# A helical minibinder for lemur interleukin-1

The binder covers a stretch of interleukin-1 from Lemuriformes built from beta strands, neighbouring loops and a small helical segment. This surface mixes hydrophobic and aromatic side chains with polar and positively charged ones. The binder is a 66-residue protein with three helices.

Target sequence: MCSLPMARYYTMKDADQKALYVRDGQLLVGDPVADNCCAEKICVLPNRGLDRKKAPILLGIQGGSRCLACVETGDGPSLQLEDVNIEDLYKGGEETTRFTFFQSSSGSAFRLEAAAWPGWFLCGPAEPQQPVRLAKESEPSACTEFYFEQSR

Starting binder: DLEELLARMSEREKLMVRSTYYRLIDFVKENGDEDDEEYQEALDQLFFIVAFYRPFRARMAELANQ

Here is the predicted structure of the unmutated complex.
């Protein structure tokens, strides 16, 4: 199955203009050219199963064939990439919350709060070429602001 | 359809979209069939316009700081 007609694709960058991209099955933040990569086209759909007023979104990579998920670990929630098609998630359901982020604005940037883990946000580390992760809002130096640019 | 309607709105009407976005969602839910794919697609399009349209988002942020 190709792309969904409802989905929109964005490149994502942090406040330091570092882009999100995929290398060796990991979603990294940094300079994709230095790794012989291109900025990833992030597949975005609303999660129709949650309150639209909270701006619930799903985030996929590789055409939506893998999705960002927030998973419990022994040390709190962790961000993982799961091999699930975003088209199987967007209509909602009990097991879609771990894939969902609540989008909010921060000036002209966005923050993405994990729906399953209130107070935890998608975060790019300060050091380039490092995996995207989750961070508490209180974490010092957490880079939780992202910019979306619609892709062709 | 919806994007065309929003494009024809005055600047004052555009400034009020955040406050009416949730009322529009409730109105459409009350009058629409939740299983209708065209209805659900309209709601998704409205979300992308309000949440991701950069000029609109920048203006709404200014208003929230007043």

All structures and effects on binding here are a prediction model's estimates, and none has been measured. Each round mutates the running best and is compared with it. The starting design has no reliable placement on the target.

## Along binder helices 2 and 3

Round 1 makes A58I in helix 3, and predicted binding is about the same. Isoleucine adds hydrophobic bulk where alanine has only a methyl group, but neither version settles on the target, so there are no contacts to compare. The starting design remains the running best.

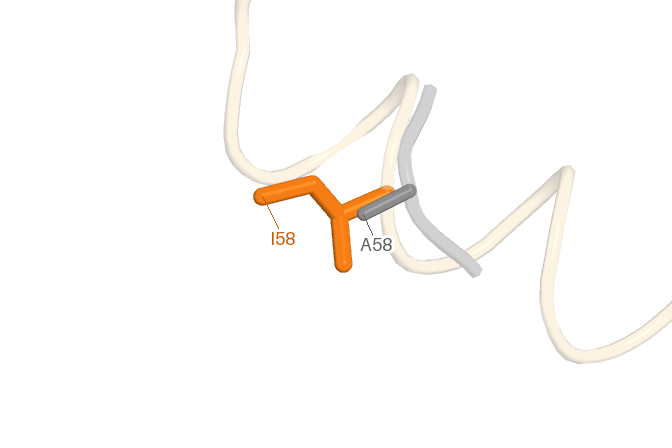
Close-up of A58I with no target residue near enough to draw; in close-ups the old side chain is gray, the new one orange and target residues blue. Dashes in these pictures mark polar contacts in a single prediction; only those that persist from model to model count as bonds in the text.

In round 2, Y21W in helix 2 is predicted to be tolerated, with no real gain. Tryptophan offers a larger aromatic surface than tyrosine, yet the binder's position stays uncertain. Tyr21 is retained.

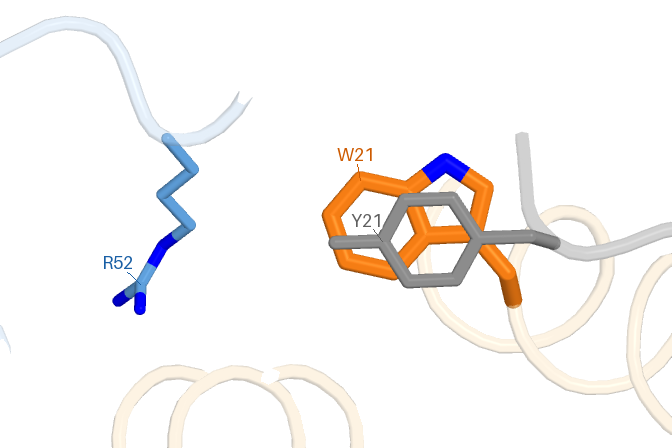
Y21W and target Arg52, with the old binder laid onto the new pose.

Round 3 tries D44Q in helix 3, which is expected to reduce affinity. The mutation replaces a negative charge with a longer, neutral amide. That could matter on a surface with several arginines, though neither model is dependable enough to show a lost partner. Asp44 stays.

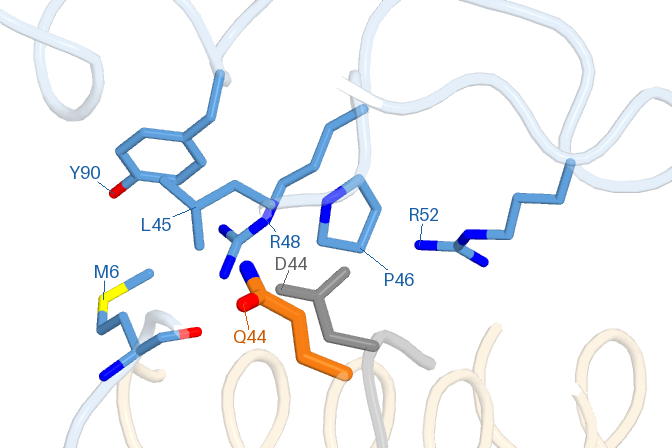
D44Q with target Met6, Leu45, Pro46, Arg48, Arg52 and Tyr90.

Round 4 combines F48Q and F52H, and the variant is predicted to bind worse. Two phenylalanines one turn apart on helix 3 become polar, shrinking a hydrophobic patch. With placement uncertain before and after, the loss cannot be traced to a contact or to either mutation.

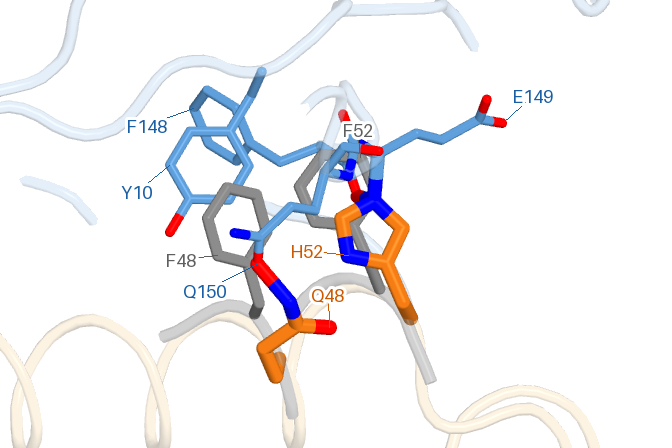
F48Q and F52H with target Tyr10, Phe148, Glu149 and Gln150, the old binder laid onto the new pose.

Round 5 changes the same pair to F48T and F52Y, which is predicted to be damaging. Tyrosine keeps a ring at position 52, while threonine removes the one at 48 and is less suited to a helix. Again there are no trustworthy contacts to explain the result, and both phenylalanines remain.

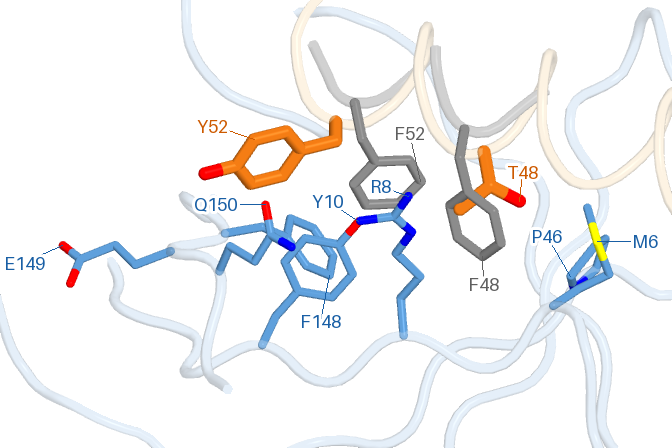
F48T and F52Y with target Met6, Arg8, Tyr10, Pro46, Phe148, Glu149 and Gln150.

## The target loop leading to Phe110

With R57K in helix 3, the round 6 design is predicted to bind better. It takes up a well-defined position, in which binder Lys57 hydrogen-bonds to the backbone of target Ala109 and lies against target Phe110. A long basic side chain suits this spot, since its tip can donate a hydrogen bond while its carbon chain covers a ring. Arginine has those features too, so the contacts do not explain the advantage of lysine. This design becomes the running best.

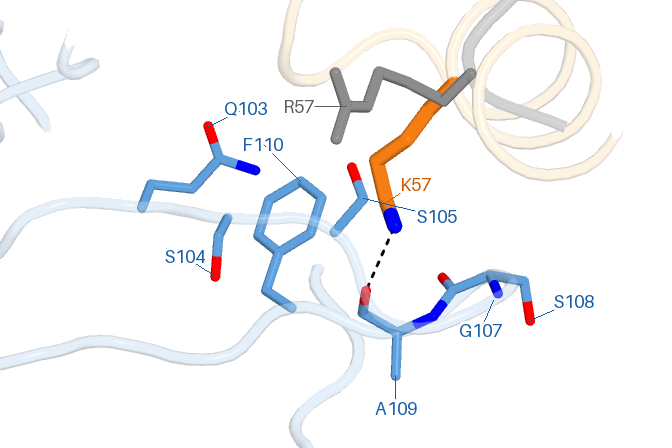
R57K with target Gln103, Ser104, Ser105, Gly107, Ser108, Ala109 and Phe110.

## Around target Arg52 and Lys53

Round 7 introduces L43I in helix 3 and is predicted to bind far worse. Binder Leu43 rests against target Arg52, whereas the isoleucine variant loses its defined placement. The two side chains are equal in size, but isoleucine branches next to the backbone, which may spoil the local fit or strain the helix. Leu43 is kept.

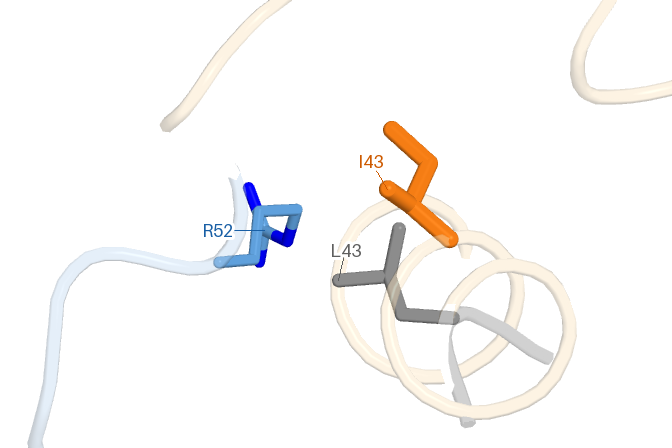
L43I beside target Arg52.

Round 8 makes the opposite swap in helix 2, I25L, and is expected to reduce affinity. Binder Ile25 lies against target Arg52 and Lys53, whose long carbon chains can serve as a hydrophobic surface. With leucine the docking becomes uncertain. Shape seems to matter here as well as hydrophobicity, and Ile25 stays.

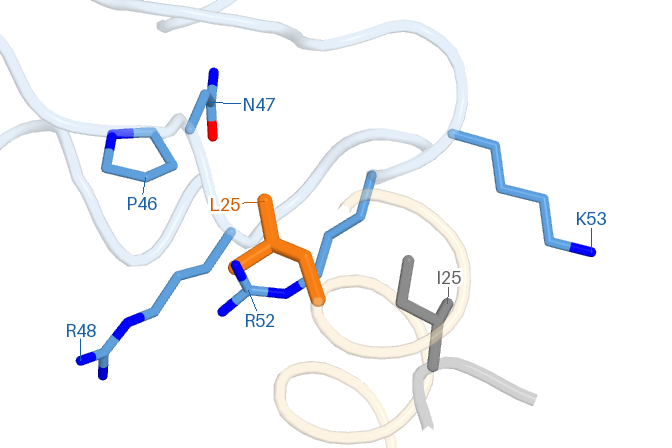
I25L with target Pro46, Asn47, Arg48, Arg52 and Lys53, the variant laid onto the earlier design's pose.

## The strand face around target Pro46

In round 9, L43S together with F48W is predicted to be severely damaging. In the running best, binder Leu43 meets target Arg52, and binder Phe48 nestles among target Arg8, Tyr10, Val44 and Pro46. Serine removes most of the first side chain and tryptophan enlarges the second. The variant has no settled position, and either mutation could contribute. Both are dropped.

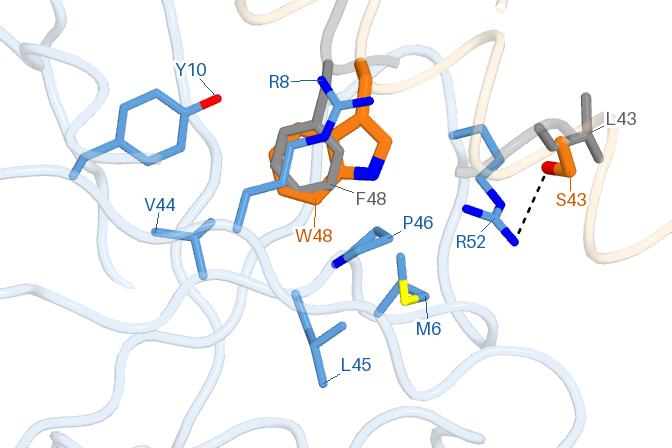
L43S and F48W with target Met6, Arg8, Tyr10, Val44, Leu45, Pro46 and Arg52.

Round 10 pairs E41Q with F48M, both in helix 3, and is predicted to bind worse. Binder Glu41 touches target Met6, and glutamine keeps its size while removing its charge. Methionine is hydrophobic but lacks the flat, rigid face that Phe48 presents to the strands. The placement becomes unreliable, and the two effects cannot be separated. The running best is unchanged.

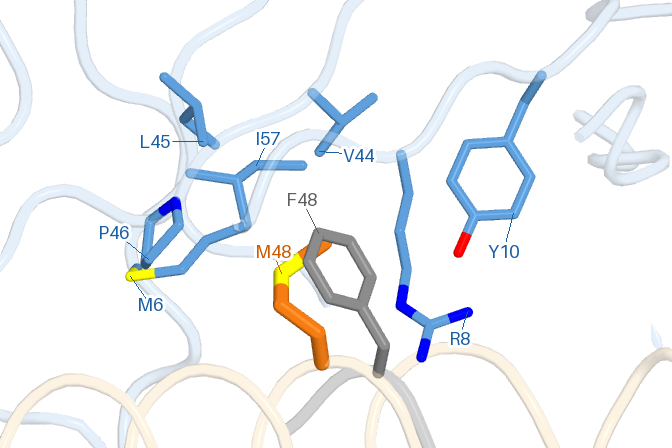
F48M with target Met6, Arg8, Tyr10, Val44, Leu45, Pro46 and Ile57.

F48W alone, in round 11, is expected to reduce affinity. The defined fit against target Arg8, Tyr10, Val44 and Pro46 is lost, perhaps because the double ring is too large. The predicted drop is smaller than in round 9, which suggests that L43S adds harm of its own there. Phe48 is retained.

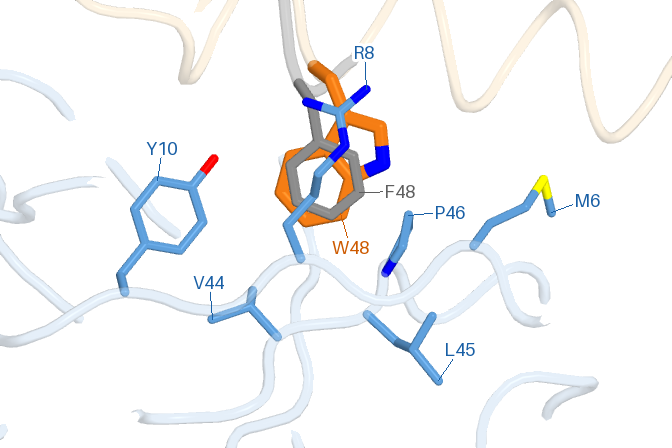
F48W with target Met6, Arg8, Tyr10, Val44, Leu45 and Pro46.

Round 12 tests F48L, and predicted binding is worse. Leucine is smaller and not aromatic, and the binder again fails to settle on the strand face. Since both a larger and a smaller hydrophobic residue fall short, the site appears to favor the particular size and shape of phenylalanine, which stays.

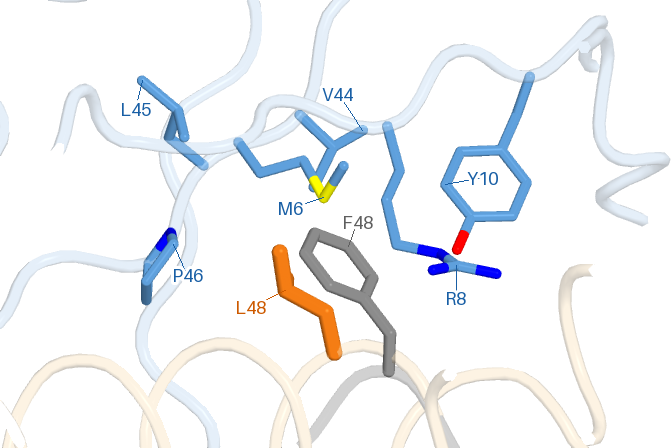
F48L with target Met6, Arg8, Tyr10, Val44, Leu45 and Pro46.

## Across the two flanks of the site

Round 13 combines K29S in helix 2 with the reversion K57R, and the pair is predicted to be tolerated, binding about as well as the running best. Binder Lys29 only grazes target Asp51, and Ser29 has no consistent partner. Binder Arg57 keeps the contact with target Phe110 and the hydrogen bond to the Ala109 backbone, and adds one to the Ser108 backbone. Either basic residue can therefore serve at position 57, at least when arginine comes with Ser29. Neither mutation is carried forward.

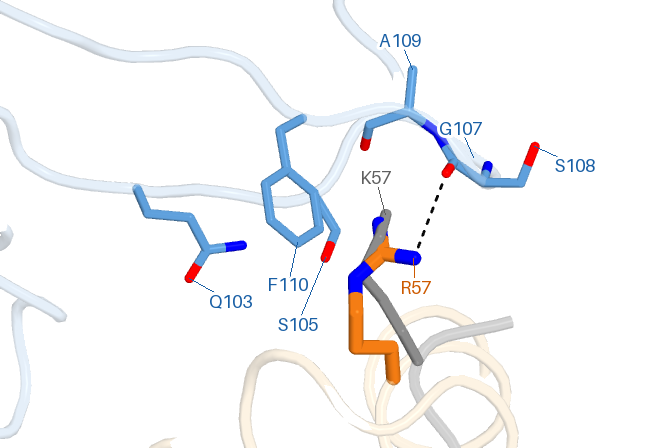
K57R with target Gln103, Ser105, Gly107, Ser108, Ala109 and Phe110.

A51P, in round 14, is predicted to bind far worse. Binder Ala51 makes only light contact with target Gln103 and Phe110, yet proline leaves the whole binder without a clear position. Proline cannot donate a backbone hydrogen bond, so it probably distorts helix 3 close to Phe48. Ala51 remains.

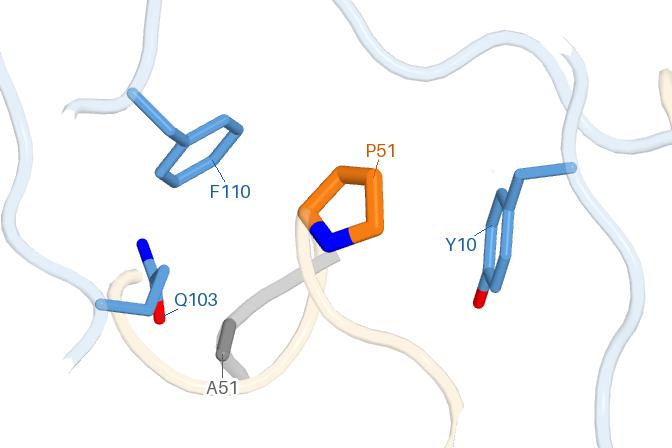
A51P with target Tyr10, Gln103 and Phe110.

Round 15 makes L2Y in helix 1 and D44S in helix 3, which together are expected to reduce affinity sharply. Binder Leu2 has no regular target contact at this stage. Binder Asp44 sits against target Met6 and Pro46 and forms salt bridges with target Arg48 and Arg52. Serine cannot form salt bridges, and the variant's docking is uncertain. Loss of the charge is a plausible cause that also fits D44Q, though L2Y may contribute. Both are discarded.

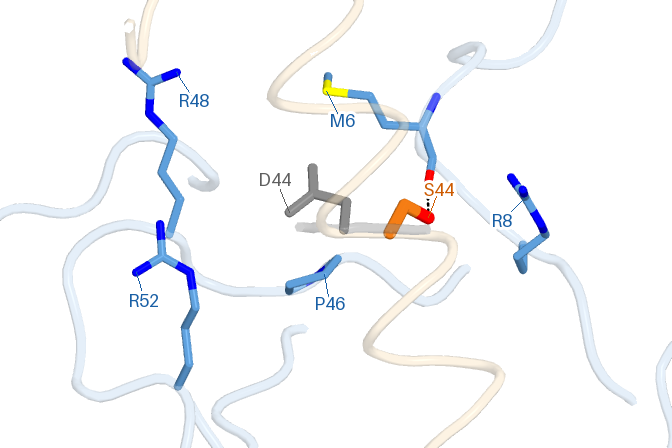
D44S with target Met6, Arg8, Pro46, Arg48 and Arg52.

## Binder helix 2 and the face of helix 3

In round 16, K14F in helix 2 is expected to enhance affinity. Neither lysine nor phenylalanine at this position touches the target consistently. Elsewhere, binder Tyr22 loses its contact with target Lys53, Ile25 loses its contact with target Arg52, and Asp26 loses its salt bridge to target Lys53. These changes do not explain the gain, which might come from packing within the binder. The design, carrying R57K and K14F, becomes the running best.

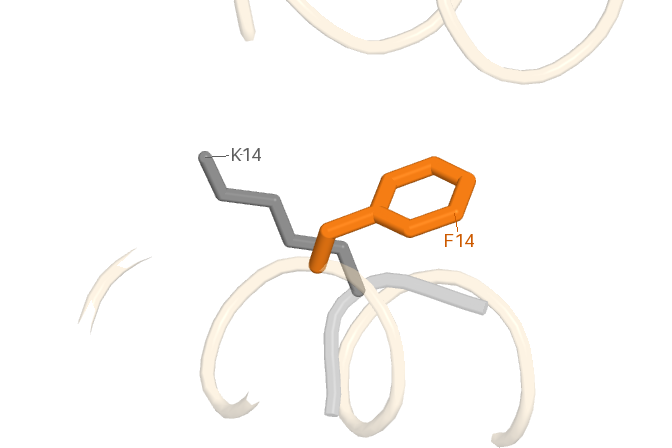
K14F with the old binder laid onto the new pose and no target residue close enough to draw.

Round 17 brings E37I and F52Q to helix 3, and the variant is predicted to bind far better. Binder Glu37 gives up a salt bridge with target Arg48, and Ile37 finds no steady partner. Binder Phe52 lies against target Tyr10, Phe110 and Phe148, while Gln52 keeps only Tyr10 and adds a hydrogen bond to it. The binder also shifts, bringing its Leu2 against target Arg8, Glu3 against target Gln150, and Ile25 back against target Arg52. The hydrogen bond and the new seating may account for the gain, but neither mutation is tested alone. Both are carried forward.

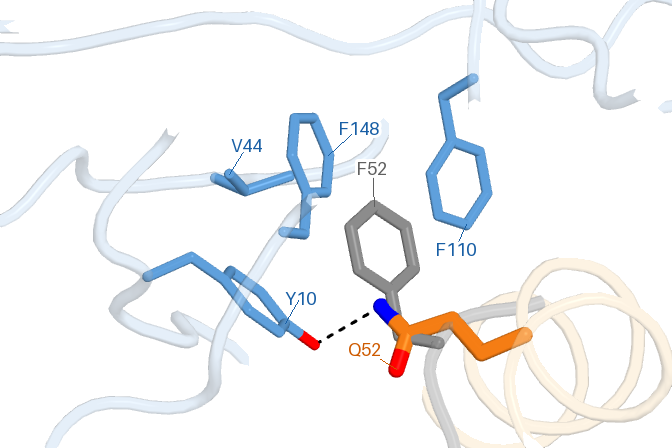
F52Q with target Tyr10, Val44, Phe110 and Phe148.

## The complete interface

The round 17 design is the best overall, carrying K14F, E37I, F52Q and R57K. It is predicted to bind far better than the start, with a confidently modelled interface.

Final binder: DLEELLARMSEREFLMVRSTYYRLIDFVKENGDEDDIEYQEALDQLFFIVAQYRPFKARMAELANQ

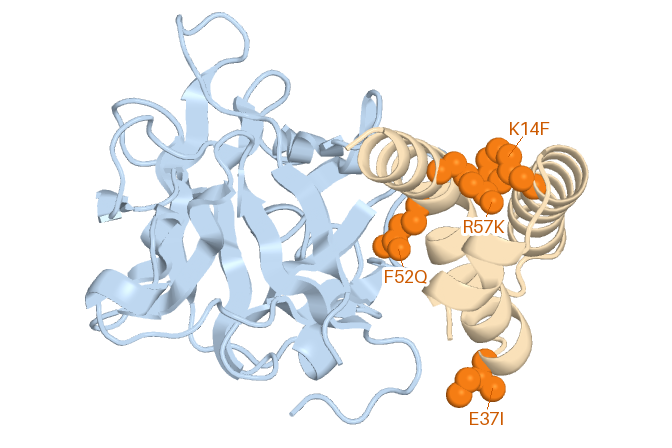
The whole final complex, with the target pale blue, the binder pale orange and side chains that differ from the start shown as orange spheres.

## What the target wants from a binder

The predictions favor an unbroken helix 3 laid across the target's strands. Binder Phe48 covers target Arg8, Val44 and Pro46, and its neighbour Phe47, never mutated, covers target Pro46, Ala55 and Ile57. Position 52 can be polar, with glutamine hydrogen-bonding to target Tyr10 in the design that also has Ile37.

The target's basic patch is best met with both charge and well-shaped hydrophobic side chains. Binder Asp44 pairs with target Arg48 and Arg52, and Asp26 pairs with target Lys53. Binder Gln40 hydrogen-bonds to target Arg52, while Leu43 and Ile25 lie against that same arginine.

At the edges, binder Pro55, Ala58, Arg59 and Glu62 meet the target loop around Ser108, and binder Asp1, Leu2 and Glu3 reach the target's Arg8, Gln150 and Arg152. Lys57 and Phe14 each improve the prediction, although neither is among the final contacts.

The predictions argue against removing the charge at binder position 44, placing proline at 51, exchanging leucine and isoleucine at 25 or 43, and replacing Phe48 with either a larger or a smaller side chain.